# A nanobody at the surface of an Asaia lysozyme inhibitor domain

Let's begin with the starting design, a 118-residue nanobody modelled against a C-type lysozyme inhibitor domain-containing protein from Asaia. All the structures and binding effects we'll discuss were computed, not measured.

Target: MIRKLTGAAIALTAMTAVASAHAETGDSLSIPLSSSTDIHRQTVSYNCKAKKGASSARLRAVLPEKIVKVSYINAGDISLAVLPVDGKTQIFTDVIAASGAKYAAAEYVWWSKGDDAMFSSEMDASAMLTCHEIKG

Starting design: QVQLQESGGGLVQAGGSLRLSCAASGTNVGLQRAGWYRQAPGKERELVAGIKLSGSTHYADSVKSRFTISRDNAKNTVYLQMNSLKPEDTAVYYCAARSIYNPNGFYWGQGTQVTVSS

A model of the two together, with the target as the first chain:
Amino acid sequence: MIRKLTGAAIALTAMTAVASAHAETGDSLSIPLSSSTDIHRQTVSYNCKAKKGASSARLRAVLPEKIVKVSYINAGDISLAVLPVDGKTQIFTDVIAASGAKYAAAEYVWWSKGDDAMFSSEMDASAMLTCHEIKG
Amino acid sequence: QVQLQESGGGLVQAGGSLRLSCAASGTNVGLQRAGWYRQAPGKERELVAGIKLSGSTHYADSVKSRFTISRDNAKNTVYLQMNSLKPEDTAVYYCAARSIYNPNGFYWGQGTQVTVSS
């Protein structure tokens, strides 16, 4: 004789509902800064399209299917672009460029210039996405 | 928005000196990372010198010890002191900077010509 606990979910959910709002935070990364460091953040949404070719199509699949949200962060001398790659948060740090704001993380490059950006991989020179800011 | 204006370019003999200035104006004008870039005819634009908000500096090898970048945050101005100039320093010099307050903000000046005669 197997007993199913059909009523237990109702009684337990009443107590767990209070904590649910904070269960969505997930893991975080904390980086200590000096006490005088101001942090400035700007989130920009992009529509990204693959250039012609299979390499660019595979690269497109690395980013979110529709809107790509990028958080740009300045904190003292630190300049970051934060966006999801393969469904996970990735931190891109600024690098030297002849124009615009170029950021790198592993093989990936996020390169913003005005309302446009490019996403590419140093492992495949034929793969590139062109991204345009969605004005809000 | 921030506008950058270069000044101080001109014609100078080899071995001479010039001081470039880059003045920022507009709204939310604070400059985070700033730098001087140069482009000679037929060549790619290259970083010459950069300065962080903290005042830390870095230089291209070709100008190290001859050029000095500095900043005056109260005036929102970035300077490039260029000493011992060589004909190969001839280029259009551009100021560029990131905004403190708009992290996606990146601004360029229109450039100033530096010509070093031999």
């Amino acid at each position: 004789m197997i007993r199913k606990l059909t009523g237990a979910a109702i009684a337990l959910t009443a107590m767990t509902a209070v904590a649910s709002a904070h269960a969505e935070t997930g893991d975080s990364l904390s980086i200590p800064l000096s006490s005088s460091t101001d942090i400035h953040r700007q989130t920009v949404s992009y529509n990204c399209k693959a250039k012609k070719g299979a390499s660019s199509a595979r690269l497109r699949a690395v980013l979110p299917e529709k809107i790509v949200k990028v958080s740009y962060i300045n904190a003292g001398d630190i300049s970051l672009a934060v966006l999801p790659v393969d469904g996970k948060t990735q931190i891109f740090t600024d690098v030297i460029a002849a124009s615009g704001a170029k950021y790198a993380a592993a093989e990936y490059v996020w390169w913003s210039k005005g309302d446009d950006a490019m996403f590419s991989s140093e492992m495949d020179a034929s793969a590139m996405l062109t991204c345009h800011e969605i004005k809000g | 928005q921030v506008q950058l204006q270069e000044s101080g370019g001109g014609l100078v003999q080899a071995g001479g000196s010039l001081r470039l200035s880059c003045a920022a104006s507009g709204t939310n004008v604070g400059l985070q990372r700033a730098g001087w870039y140069r482009q000679a005819p037929g060549k790619e634009r290259e970083l010459v010198a950069g300065i962080k908000l903290s005042g830390s500096t870095h230089y291209a090898d070709s100008v190290k010890s001859r050029f000095t970048i500095s900043r005056d945050n109260a005036k929102n101005t970035v300077y490039l002191q260029m000493n011992s100039l060589k004909p190969e320093d001839t280029a259009v010099y551009y100021c560029a900077a990131r905004s403190i307050y708009n992290p996606n903000g990146f601004y360029w000046g229109q450039g100033t010509q530096v010509t070093v005669s031999s």

Numbering runs sequentially along each chain, not by an antibody scheme. The nanobody's CDR3 lay across the target's strands, from His40 to Ser112, while CDR2 held the target loop carrying Gly76 and Asp77. Binder Arg33 and Arg98 formed salt bridges with target Asp94.

At each step, a script made mutations in the parent sequence, meaning the best design so far, and the result was compared with that parent.

## CDR3 and the target's strands

We start with G105Y and F106Q in CDR3, which left predicted binding essentially unchanged. The tyrosine reached target Gly114 and Asp115, and the glutamine rested on target Gly100, as phenylalanine had. However, binder Gln32 and Arg98 lost touch with target Ser79, perhaps offsetting the gains. Neither mutation was kept.

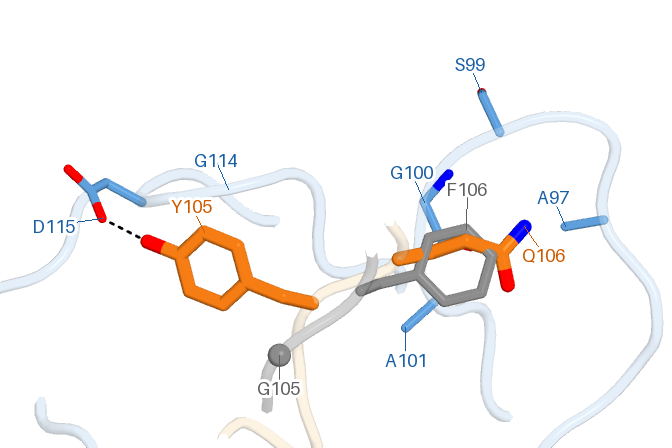
F106Q and G105Y near target Gly100, Gly114 and Asp115, with old side chains gray, new ones orange and target residues blue. Throughout, dashed lines are the polar contacts of just the one model drawn; only those that persist from model to model count as bonds in the text.

Next came H58Y in CDR2, with N104Y and F106Q, and computed binding went up. Tyr58 settled against target Ile96, where histidine had made no steady contact. Binder position 104 traded target Tyr72 and Ser112 for packing on Val44 and Gly114 and hydrogen bonds to Glu133 and the Ala101 backbone. Gln106 only grazed the target. The tyrosines plausibly buried more surface, though neither was tested alone. All three mutations entered the parent sequence.

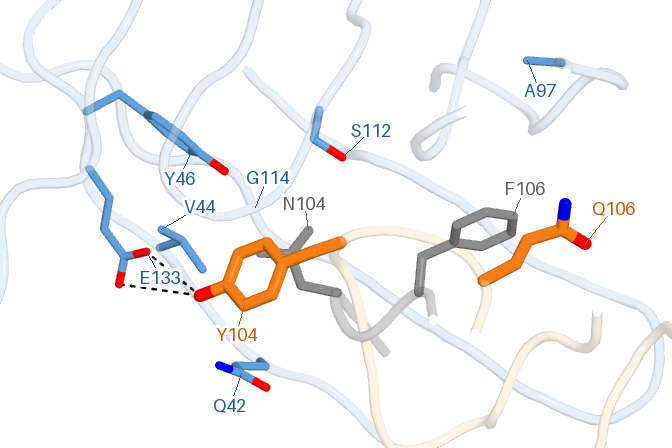
N104Y and F106Q with target Val44, Ala97, Gly114 and Glu133.

The third step, L53E, Y58W and R98L, was predicted to diminish binding sharply. No reliable pose emerged, so we have no new contacts to read. Glutamate may have been repelled by target Asp77, and leucine could not supply binder Arg98's hydrogen bonds to target Ser79 and Tyr103. The parent sequence stayed.

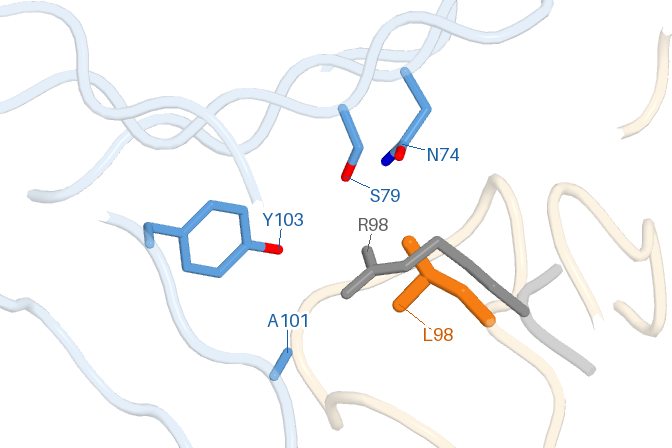
R98L with target Asn74, Ser79 and Tyr103.

R98Q, S99T and Y104F were expected to hurt badly, and were discarded. Again the nanobody could not be placed with confidence. It had given up Arg98's charge and the Tyr104 hydroxyl, a likely partner for target Glu133, but we cannot apportion the blame.

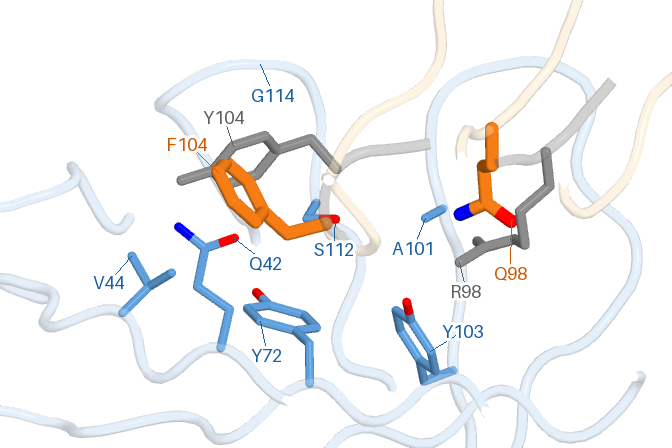
Y104F and R98Q among target Val44, Tyr72, Tyr103 and Ser112.

With R98K and I100L, predicted binding held about level. Lysine kept the hydrogen bond to target Ser79 and exchanged Tyr103 for Asn74. Leucine packed against target His40 instead of Asn74, retaining the backbone bond to the latter. Preserving charge and hydrophobicity apparently sufficed, but the parent sequence was retained.

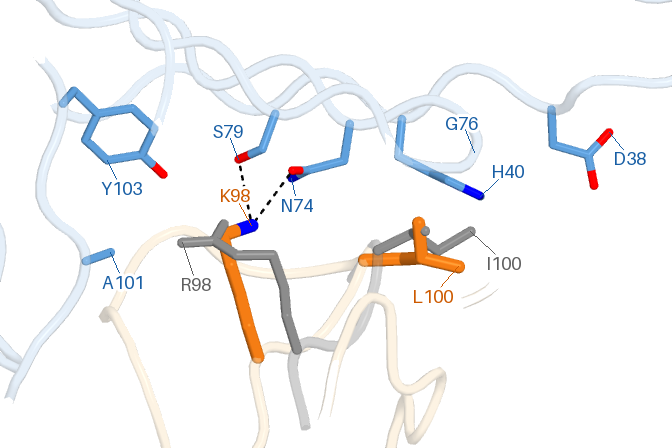
R98K and I100L near target His40, Asn74, Ser79 and Tyr103.

## CDR1, CDR3 and the acidic patches

Now consider Q32F in CDR1 with G105Y, a design expected to be a much stronger binder. Gln32 had hydrogen-bonded to the backbone of target Gly76 and Ile78, whereas phenylalanine lay against Asn74 and Ser79. Notice that polar side chains can offer a ring a packing surface. Tyr105 covered target Gly114, and binder Arg98 regained the salt bridge to target Asp94 that it had lost in step two.

G105Y had been part of a neutral pair earlier, which points toward Phe32, although the background differed. Both mutations were carried forward.

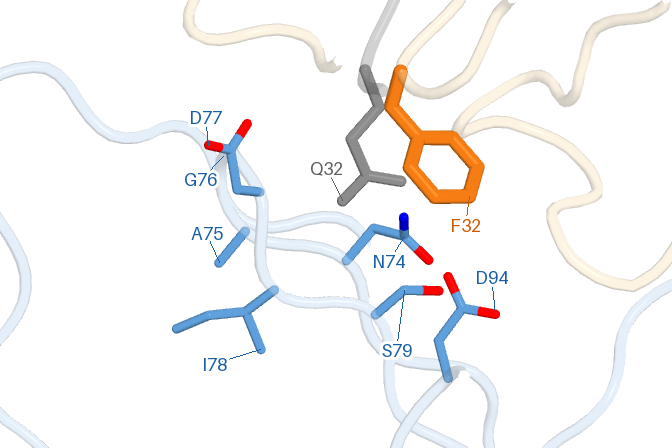
Q32F beside target Asn74, Gly76, Ile78 and Ser79.

N102R, made alone, improved predicted binding. Asparagine had merely brushed target Gln42, but arginine formed salt bridges with target Asp115 and Glu133. A long, positive side chain suits neighbouring carboxylates, and here we can credit one mutation. It joined the parent sequence.

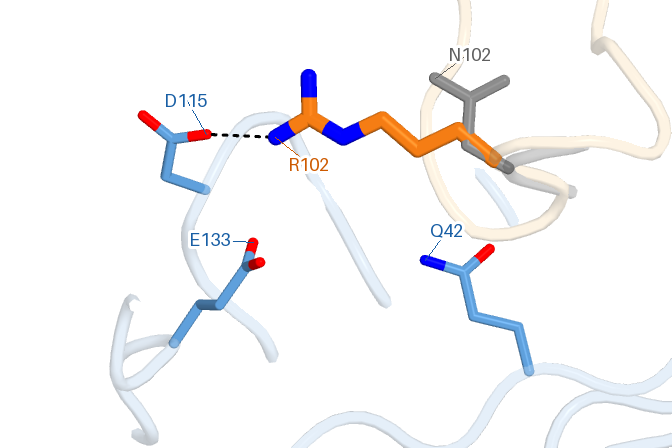
N102R with target Gln42, Asp115 and Glu133.

## CDR2 and the Asp77 loop, with changes in CDR3

After K52L and S99T, computed binding went down steeply. Leucine touched target Asp77 as lysine had, and binder position 99 still made no steady contact. Elsewhere, binder Arg98 lost target Asp94 and Tyr103, and Phe32 left target Ser79. Removing a positive charge beside an aspartate may have mattered, or threonine may have shifted CDR3. The pair was dropped.

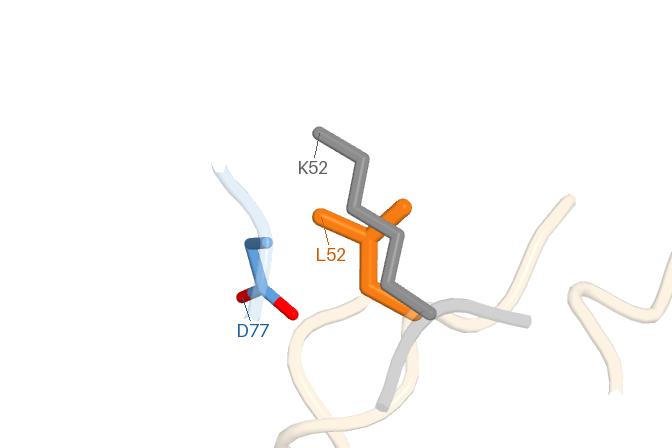
K52L beside target Asp77.

K52L returned with Y104W and Y105R, giving an expected weaker binder. Tryptophan preserved tyrosine's contacts, by then target Val44, Tyr72 and Ser112, and added Gln42. Arg105 exchanged packing on target Gly114 for salt bridges with Asp115 and Glu133. But binder Phe32, Arg33 and Leu53 each lost contacts around the target's Asp77 loop. The new salt bridges apparently did not compensate, and nothing was kept.

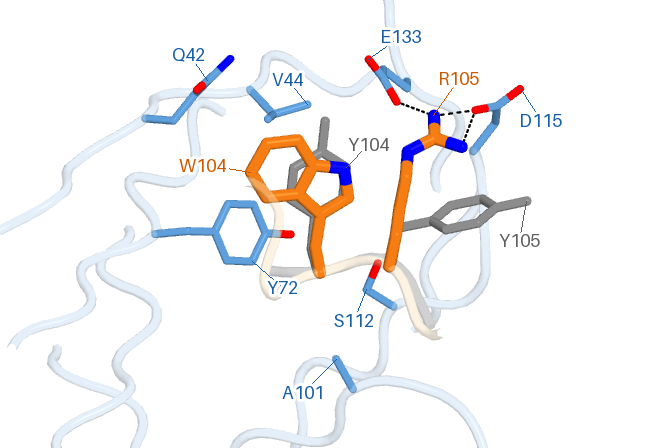
Y104W and Y105R near target Val44, Tyr72, Asp115 and Glu133.

Combining K52L with I100V and Y105S greatly reduced predicted binding. Leu52 still touched target Asp77, but valine lost isoleucine's packing on target His40, and serine lost tyrosine's on Gly114. The smaller side chains probably fell short of the surface, though K52L clouds that reading. The parent sequence stood.

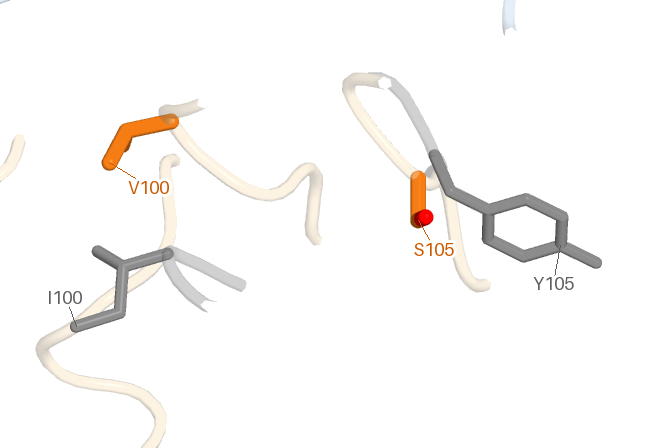
I100V and Y105S, with the old binder laid onto the new pose and no target residue close enough to draw.

L53F on its own made no appreciable difference to computed binding. Like leucine, phenylalanine rested on target Gly76 and kept a backbone hydrogen bond to Asp77. Either hydrophobic side chain seemed to serve, and leucine remained.

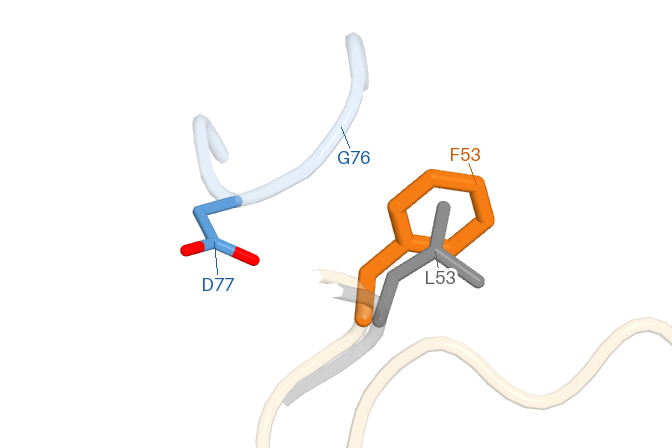
L53F against target Gly76 and Asp77.

## Charged and polar contacts across the interface

The next step, R33Y, Y104A and Q106H, was predicted to diminish binding severely. In the parent sequence, Arg33 had paired with target Asp94, Tyr104 had covered target Val44 and Tyr72, and Gln106 had bonded to the target's Gly100 backbone. With all three replaced, no trustworthy pose was found, so the cause remained uncertain and the set was rejected.

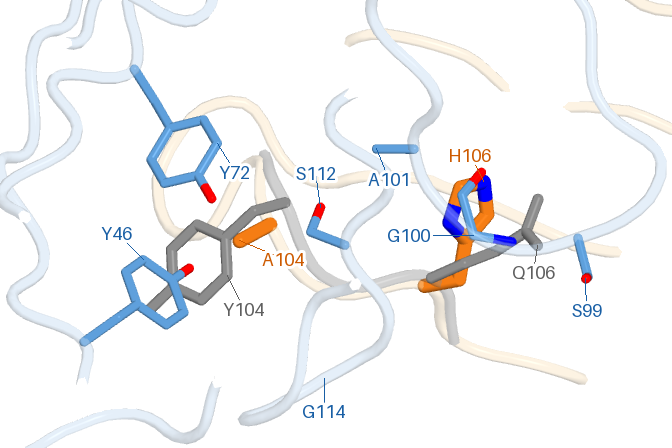
Y104A and Q106H near target Tyr72, Gly100 and Ser112.

Then came L53K alone, which was expected to hurt greatly. You might have pictured a salt bridge with target Asp77, but lysine scarcely reached it. The packing on target Gly76 disappeared, as did the hydrogen bonds from binder positions 53 and 33 to Asp77. Taken with L53F, this suggests that the site needs hydrophobic cover more than charge. Leucine stayed.

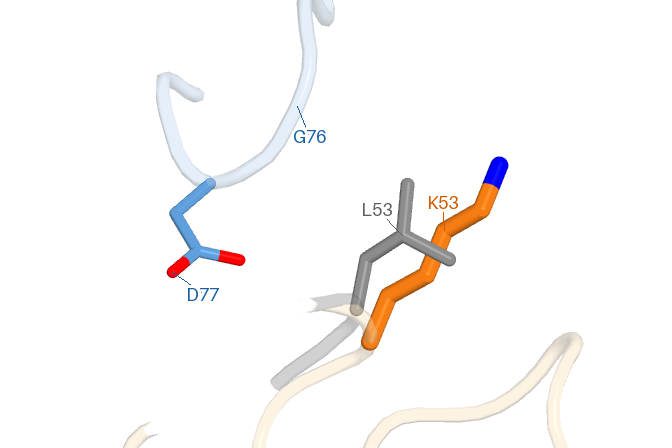
L53K near target Gly76 and Asp77.

With R33Y, S54E and Y58F, predicted binding was reduced. Tyr33 made no steady contact, forfeiting arginine's salt bridge to target Asp94. Glu54 lost serine's side-chain hydrogen bond to target Asp77 and placed a like charge beside it. Phe58 still packed on target Ile96, so the charge changes were the likelier causes. None was adopted.

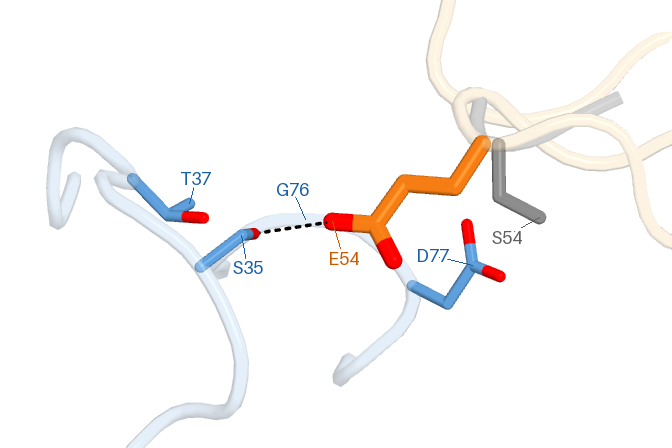
S54E beside target Gly76 and Asp77.

F32S, K52I and R102D were expected to make a far weaker binder. Serine only skimmed target Asn74, where phenylalanine had covered Asn74 and Ser79. Isoleucine touched target Asp77 without lysine's charge, and aspartate abandoned arginine's salt bridges to target Asp115 and Glu133. Each could have contributed, and the parent sequence was kept.

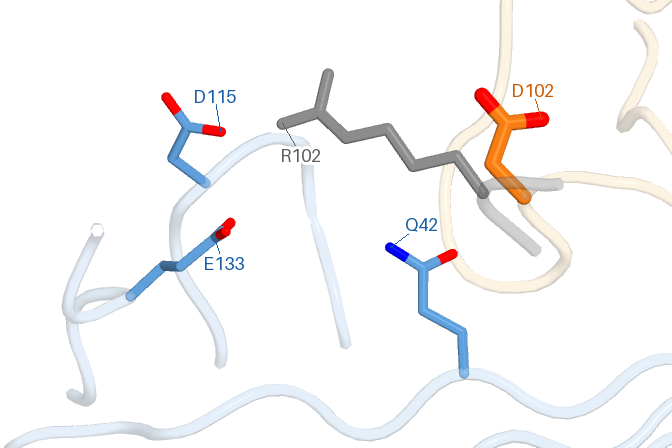
R102D with target Gln42, Asp115 and Glu133.

## The whole interface

The best design came from step seven and carried Q32F, H58Y, N102R, N104Y, G105Y and F106Q. Its modelled interface was confident, and it was expected to be a much stronger binder than the start.

Final design: QVQLQESGGGLVQAGGSLRLSCAASGTNVGLFRAGWYRQAPGKERELVAGIKLSGSTYYADSVKSRFTISRDNAKNTVYLQMNSLKPEDTAVYYCAARSIYRPYYQYWGQGTQVTVSS

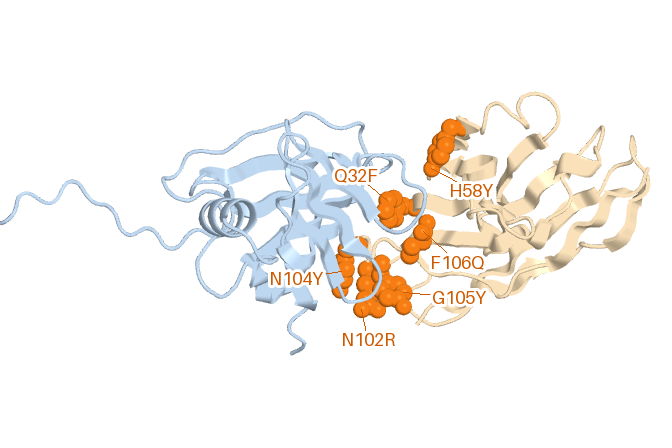
The final complex, with the target pale blue, the binder pale orange and side chains that differ from the start as orange spheres.

So what does this target want? The predictions favor positive charge facing its acidic residues: binder Arg102 at Asp115 and Glu133, and Arg33 and Arg98 at Asp94, with lysine apparently tolerated at 98. They also favor aromatic cover, with binder Phe32 over target Asn74 and Ser79, Tyr58 on Ile96, Tyr104 on Val44 and Tyr72, and Tyr105 on Gly114. Around target Gly76 and Asp77, they favor leucine or phenylalanine at binder position 53, flanked by Lys52 and a small hydrogen-bonding Ser54.

They argue against lysine at 53 and, less directly, against acidic side chains facing the target's carboxylates, removing the positive charge at 33, 52 or 98, and shrinking the packing residues. Only the preferences at 53 and 102 were isolated by single mutations; the others remain inferences from combinations.